# Redesigning a minibinder for an archaeal gelsolin-like protein

The target is a gelsolin-like domain-containing protein from a Thorarchaeota archaeon.

Target sequence: MATAYQMHDDGTTEEVKFEKSGLSDDGVYCIVDDSSKSIFLWKGRNADVRSKFVGARAASQIRSQHGNGYRVHPIDAGEEPSDFWDSFD

Starting binder: DESDDLREFIRFLVKAFKELVKHLLEEAKEAKEKGDYEKYKKLIKQIKEIKKDFAEMVKEILKEFKEEEED

Computed backbone of the complex, before any changes:
């Protein structure tokens, strides 16, 4: 089961519905997939610099909360690996 | 493998940190030149907080490398 979080440039995060069509080119998202122990840090093509840092911080915090078994995978929009898409079931 | 994933995340983290600090310093410089000292102070405080966050994240990641080295 995977959980998606949208990063905001004010430093807040918001849990959003985990859907492929819900990823905006303007946004940064953390997708936490417990089955693969992966934290996908997805960065939209137009993502601003504040959202990118907020996303990195959020990914680091999520990894710390889940322990050393979880790994952060930074992903650029349009260069997504197949295991990222597999997380959508 | 795990070491490659951590190195890639560190690379991204460092890049994101540098870009954000540069951006905020440019905003702070503009605010000071316009006489908007409240905005200037707020931006300087944000930079300090971001530097603290960055240092903590780097420290945690380095602990991960140390643990892998012991295996």
């Amino acid at each position: 089961m995977a959980t998606a979080y949208q990063m905001h440039d004010d430093g807040t995060t918001e849990e959003v519905k985990f859907e492929k069509s819900g990823l905006s080119d303007d946004g940064v998202y953390c997708i936490v997939d417990d089955s693969s122990k992966s934290i996908f840090l997805w960065k939209g093509r137009n993502a601003d610099v504040r959202s990118k840092f907020v996303g990195a911080r959020a990914a680091s915090q999520i990894r710390s909360q889940h322990g050393n078994g979880y790994r952060v995978h930074p992903i650029d929009a349009g260069e997504e690996p197949s295991d990222f898409w597999d997380s959508f079931d | 493998d795990e070491s490659d994933d951590l190195r890639e995340f560190i690379r991204f983290l460092v890049k994101a940190f540098k870009e954000l600090v540069k951006h905020l310093l440019e905003e702070a410089k503009e605010a000071k030149e316009k006489g908007d000292y409240e905005k200037y102070k707020k931006l300087i405080k944000q930079i300090k907080e971001i530097k603290k966050d960055f240092a903590e994240m780097v420290k945690e990641i380095l602990k991960e490398f140390k643990e892998e080295e012991e295996d």

All structures and binding effects described here are computed predictions that only experiments could confirm.

## The target's strands and neighboring helix

The first mutant of the binder has lysine in place of Glu2, methionine in place of Asp5 and alanine in place of Glu19. It is predicted to be neutral, so the starting design remains the incumbent, the best design so far. Position 2 trades a salt bridge with target Arg71 for a meeting of like charges, while Met5 and Ala19 settle against target His73 and Val49, respectively. The added packing may offset the repulsion.

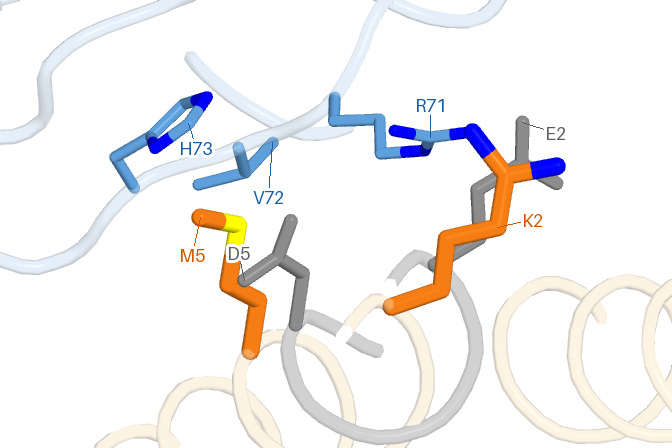
Lysine in place of Glu2 and methionine in place of Asp5 near target Arg71, Val72 and His73, with old side chains gray, new ones orange and target residues blue. The close-ups each come from a single predicted structure, whose polar contacts are dashed; some don't hold up in repeat predictions, and the text doesn't count them.

Tyrosine in place of Ala16, methionine in place of Ile61 and leucine in place of Glu67 are together expected to reduce affinity and are discarded. Tyr16 reaches target Lys43 as well as Lys52 and Phe53, but binder Phe12 loses its contact with that lysine at position 52, which suggests crowding. Leu67 also gives up a hydrogen bond to target Asn68.

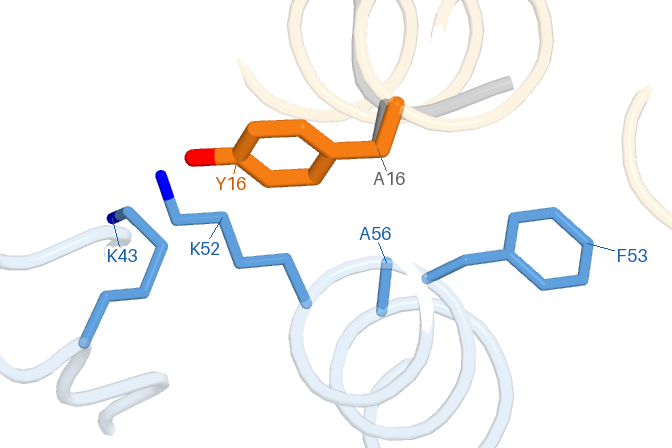
Tyrosine in place of Ala16, with target Lys43, Lys52, Phe53 and Ala56.

The next mutant carries methionine in place of Glu2, valine in place of Leu13 and aspartate in place of Glu64. It is predicted to be beneficial and becomes the incumbent. The shorter Asp64 keeps the salt bridge to target Arg63 and now packs against it too. Met2 rests on target Arg71 without the former charge pairing, and Val13 only grazes the target. Elsewhere, binder Gln46 gains a hydrogen bond to target Arg50, while binder Phe9 slips off target Ala56. No single change can be credited.

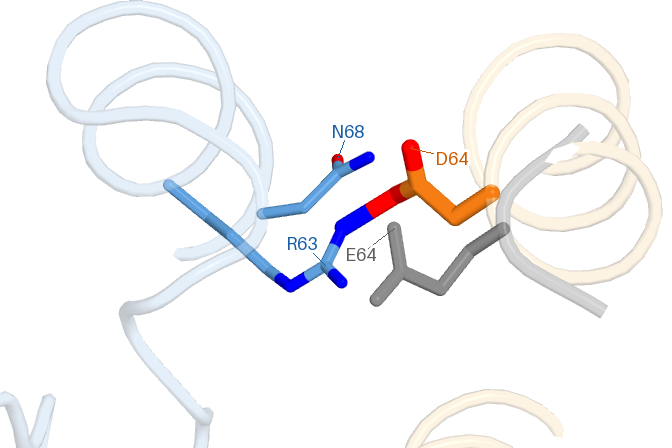
Aspartate in place of Glu64, with target Arg63 and Asn68.

## The aromatic contacts

A mutant with tyrosine in place of Phe12, glutamine in place of His23 and glutamate in place of Gln46 is predicted to be harmless but no better, and the incumbent stands. Tyr12 preserves the ring's packing and adds a hydrogen bond to the backbone of target Lys52. Glu46 turns the hydrogen bond with target Arg50 into a salt bridge. Gln23, however, largely withdraws from target Val49, perhaps cancelling these gains.

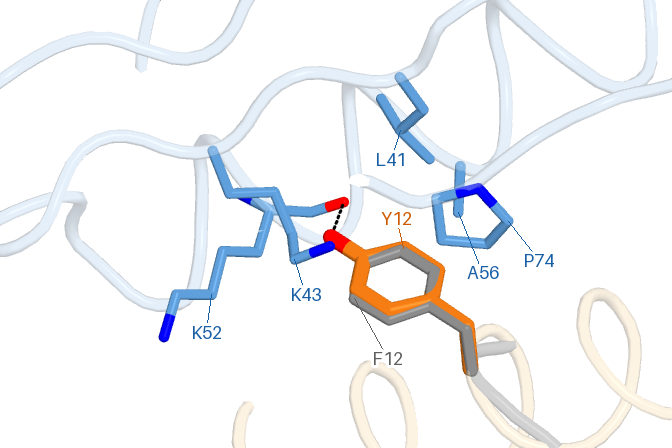
Tyrosine in place of Phe12, among target Leu41, Lys43, Lys52, Ala56 and Pro74.

Combining threonine in place of Met2, tyrosine in place of Phe9 and tryptophan in place of Asp53 is predicted to be damaging, and the mutant is dropped. Tyr9 exchanges packing on target Ala59 and Ser60 for hydrogen bonds to the target backbone, which may not repay the cost of taking a hydroxyl out of water. Trp53 forfeits the salt bridge to target Arg57, another plausible cost. Thr2 still touches target Arg71.

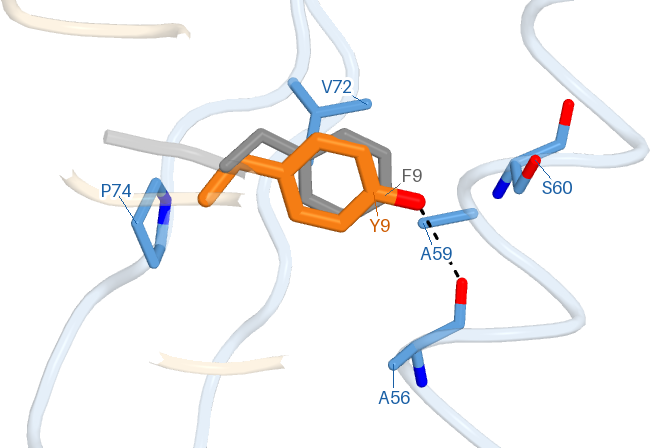
Tyrosine in place of Phe9, with target Ala56, Ala59, Ser60, Val72 and Pro74.

Tryptophan in place of Phe9, paired with glutamate in place of Gln46, is predicted to be tolerated without displacing the incumbent. The larger ring leaves target Ser60 but extends to target Leu41, Ala56 and Pro74, so this site appears to have room for it. Glu46 again pairs with target Arg50, while binder Asp64 loses its packing on target Arg63.

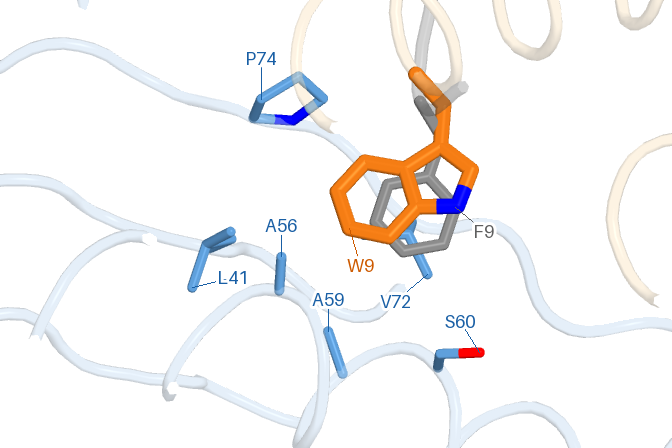
Tryptophan in place of Phe9, with target Leu41, Ala56, Ala59, Ser60, Val72 and Pro74.

Lysine in place of Ile50 and leucine in place of Ile61 are together expected to enhance affinity, and both are carried forward. Lys50 lies against target Phe53 as isoleucine did, plausibly using its hydrocarbon stem while its charge stays in water. Leu61 makes glancing new contact with target Ser60 and Arg63. The benefit may be indirect, since binder Phe9 regains target Ala56 and binder His23 forms a hydrogen bond to target Arg50.

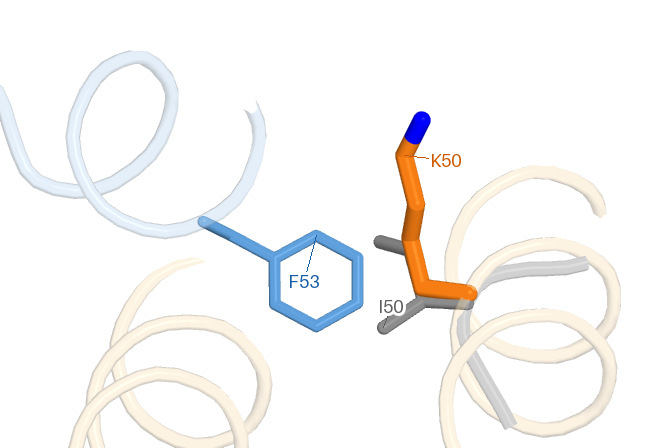
Lysine in place of Ile50, beside target Phe53.

## Along the target helix, from Val49 to Ser64

A mutant with glutamate in place of Leu20, arginine in place of Glu27 and tryptophan in place of Asp64 is predicted to be strongly deleterious and is rejected. It yields no reliable bound structure, so only the old contacts offer clues. Leu20 covers target Val49, Arg50 and Phe53, a largely nonpolar contact that probably suits a charge poorly. The other changes remove the acidic partners of target Arg50 and Arg63.

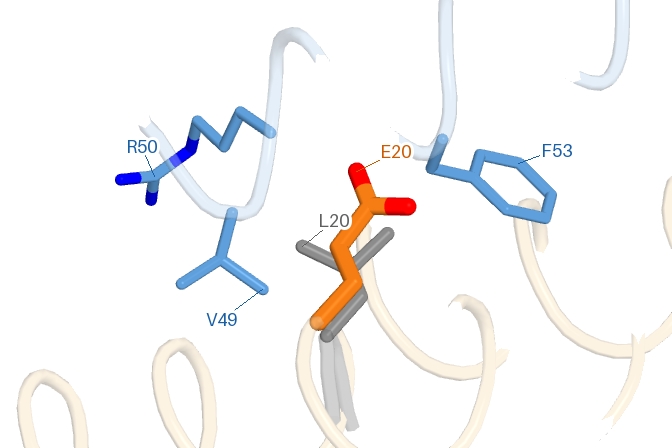
Glutamate in place of Leu20, overlaid on the incumbent's pose near target Val49, Arg50 and Phe53.

Next come serine in place of Asp1, tyrosine in place of Phe12 and valine in place of Ala16. The combination is predicted to be advantageous and becomes the incumbent. Val16 adds target Lys52 to its contact with target Phe53, suggesting that modest bulk fits where tyrosine may have been too large. Tyr12 retains target Leu41, Lys43 and Pro74, although it and binder Phe9 both lose target Ala56. Ser1 stays peripheral, and binder Leu6 now meets target Arg63.

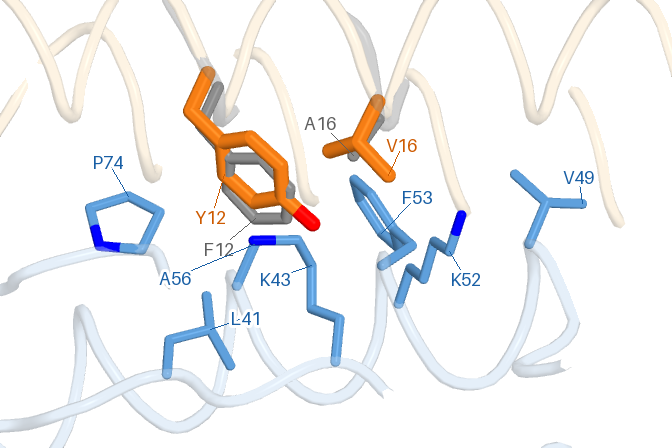
Tyrosine in place of Phe12 and valine in place of Ala16, with target residues including Leu41, Lys43, Lys52 and Phe53.

Lysine in place of Leu20, methionine in place of Asp53 and tryptophan in place of Asp64 are expected to reduce affinity sharply, and none is kept. Again the binder cannot be placed with confidence. Like the earlier mutant containing Trp64, this one puts a charge at position 20 and removes acids that pair with target arginines, here Arg57 and Arg63. The effects of these changes cannot be separated.

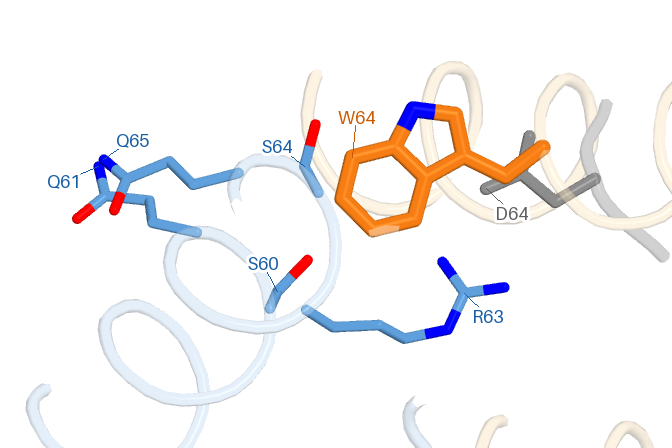
Tryptophan in place of Asp64, overlaid on the incumbent's pose near target Ser60, Gln61, Arg63, Ser64 and Gln65.

With threonine in place of Leu25, alanine in place of Lys52 and asparagine in place of Glu60 in the binder, the predicted effect is neutral, and the incumbent stays. Positions 25 and 52 have no lasting contact with the target before or after. Asn60 loses a hydrogen bond to target Ser64, which seems to matter little.

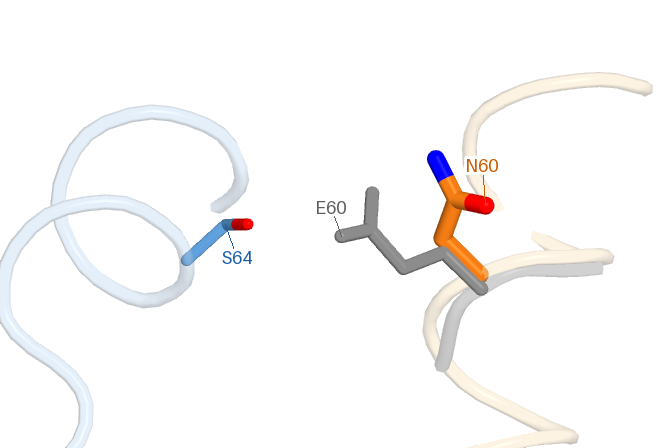
Asparagine in place of Glu60, beside target Ser64.

Tyrosine in place of Phe9 with aspartate in place of His23 is predicted to be harmful and is set aside. Tyr9 hydrogen-bonds to target Ser60 and the backbone of target Ala56, and Asp23 converts its hydrogen bond with target Arg50 to a salt bridge. Yet binder Leu6 and Gln46 lose their contacts with target Arg63 and Arg50. Both Tyr9 mutants fare worse, which suggests that the hydroxyl is unwelcome, though neither isolates it.

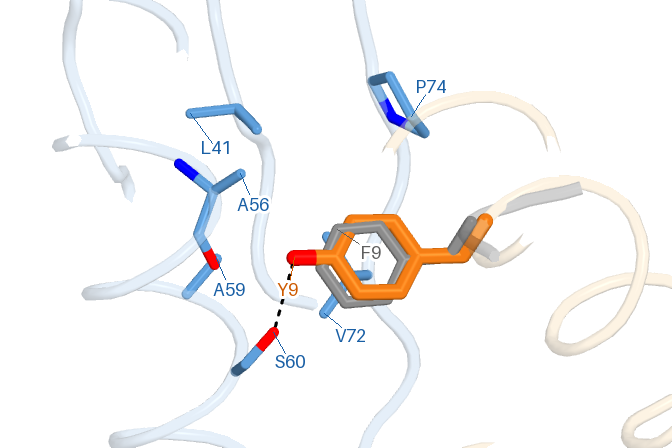
Tyrosine in place of Phe9, among target Leu41, Ala56, Ala59, Ser60, Val72 and Pro74.

Another mutant has phenylalanine in place of Tyr12, glutamine in place of His23 and glutamate in place of Gln46. It is predicted to be tolerated but is not adopted. Phe12 touches the same target residues as tyrosine, implying that the ring matters more than the hydroxyl. Target Arg50 loses its hydrogen bond with binder position 23 and gains a salt bridge with Glu46, possibly an even trade.

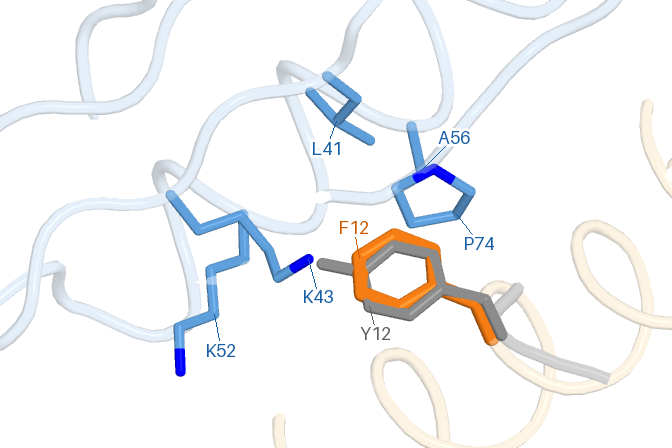
Phenylalanine in place of Tyr12, with target Leu41, Lys43, Lys52, Ala56 and Pro74.

Arginine in place of Lys41 and asparagine in place of Glu60 are predicted to be harmless, leaving the incumbent unchanged. Neither side chain at binder position 41 engages the target steadily. The hydrogen bond to target Ser64 disappears once more, strengthening the inference that it is dispensable.

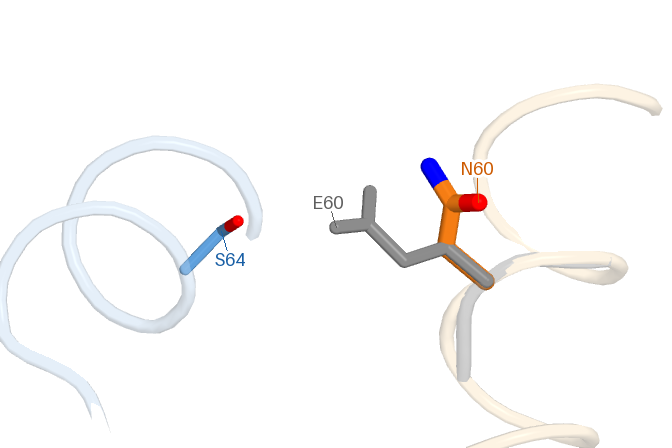
Target Ser64 and the binder with asparagine in place of Glu60.

## Around the target's arginines

Isoleucine in place of Met57 with glutamate in place of Leu62 is predicted to be neutral and is not retained. Met57 spans target Phe53, Arg57 and Ser60, whereas the shorter, branched isoleucine reaches only Arg57. Position 62 stays off the interface, and binder Leu6 loses target Arg63. The contacts do not explain why the reduced packing carries no clear cost.

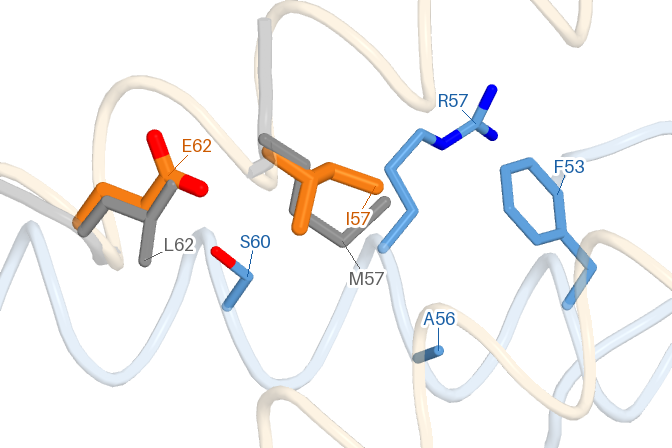
Isoleucine in place of Met57 and glutamate in place of Leu62, with target Phe53, Ala56, Arg57 and Ser60.

A mutant bearing glutamate in place of Leu6, isoleucine in place of Leu24 and isoleucine in place of Leu61 is predicted to be deleterious, so the incumbent holds. Both isoleucines remain marginal to the interface. Glu6 replaces packing on target Arg63 with salt bridges to target Arg63 and Arg71, and binder Glu68 also pairs with Arg71. However, binder Met2 comes off target Gly69 and Arg71, and binder Asp5 loses its own bridge to that arginine. The new pairs may displace a better arrangement.

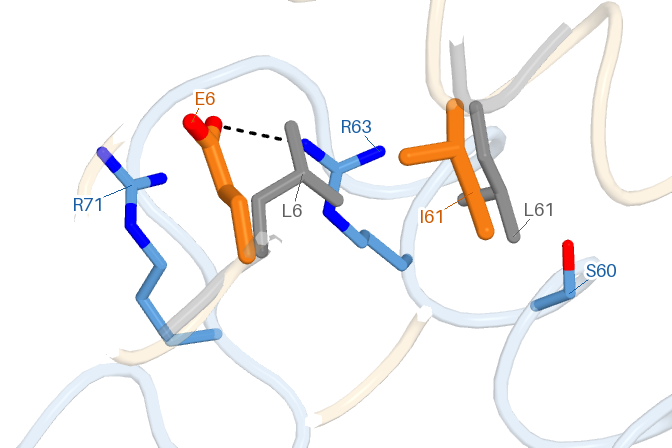
Glutamate in place of Leu6 and isoleucine in place of Leu61, with target Ser60, Arg63 and Arg71.

Aspartate in place of Ser1, tryptophan in place of Leu43 and glutamine in place of Met57 are predicted to be highly damaging and are discarded. Gln57 gains hydrogen bonds to target Ser60 and the backbone of target Ala56 but leaves target Phe53. Isoleucine loses that ring without evident penalty, so the larger problem may lie at target Arg50, which parts from binder His23, Glu27 and Gln46. The bulky Trp43 only brushes this arginine but could disturb its partners.

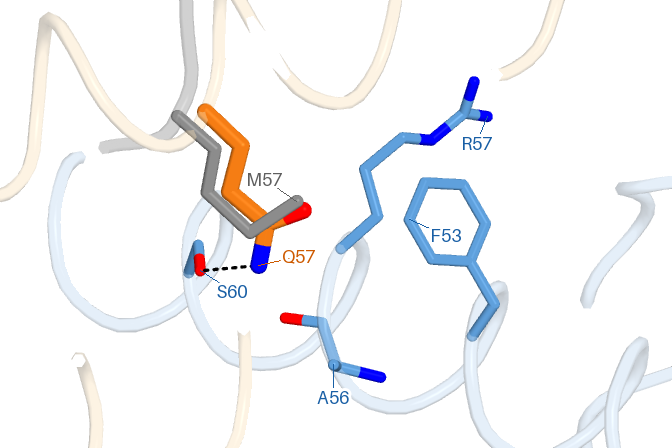
Glutamine in place of Met57, with target Phe53, Ala56, Arg57 and Ser60.

Glutamate in place of Gln46 with arginine in place of Lys63 is expected to leave affinity about the same, and the incumbent is kept. Glu46 forms its salt bridge with target Arg50 while binder His23 loses its hydrogen bond there, so the two may compete. Binder position 63 has no stable target contact in either form.

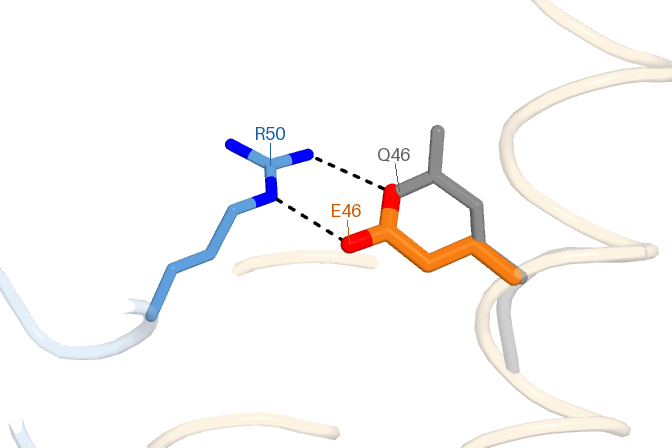
Glutamate in place of Gln46, beside target Arg50.

## The whole interface

The best design overall combines Ser1, Met2, Tyr12, Val13, Val16, Lys50, Leu61 and Asp64. Together these changes are predicted to be highly beneficial relative to the start, and the interface is modelled with confidence.

Final binder: SMSDDLREFIRYVVKVFKELVKHLLEEAKEAKEKGDYEKYKKLIKQIKEKKKDFAEMVKELLKDFKEEEED

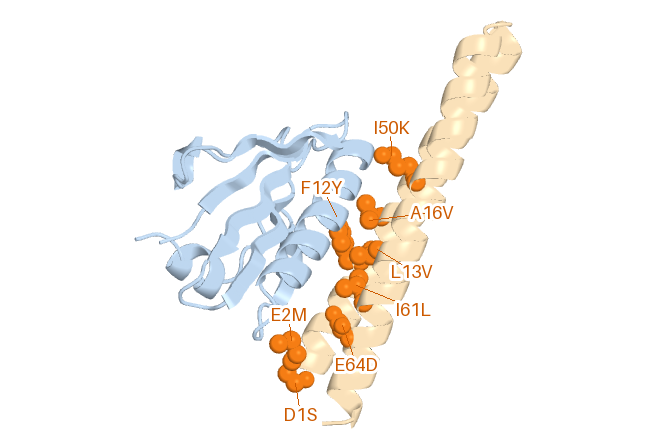
The final complex, with the target pale blue, the binder pale orange and side chains that differ from the start as orange spheres.

The predictions favor a largely nonpolar center, in which binder Val16, Phe17, Leu20, Phe54 and Met57, joined by Lys50, surround target Phe53. Position 16 appears to suit a small hydrophobic side chain and position 20 an uncharged one. Aromatic rings cover the adjoining surface: phenylalanine or tryptophan at binder position 9 against target Val72, and phenylalanine or tyrosine at position 12 against target Leu41, Lys43 and Pro74.

Around this center, the predictions favor an acidic partner for each contacted target arginine: binder Asp5 for Arg71, Glu27 for Arg50, Asp53 for Arg57 and Asp64 for Arg63. Further salt bridges from binder positions 6, 23 or 46 bring no predicted gain. Although always tested alongside other changes, the features that the predictions disfavor are a charge at position 20, tyrosine at 9 or 16, replacement of the acids at 27, 53 and 64 with nonacidic residues, and disruption of the polar network around target Arg50.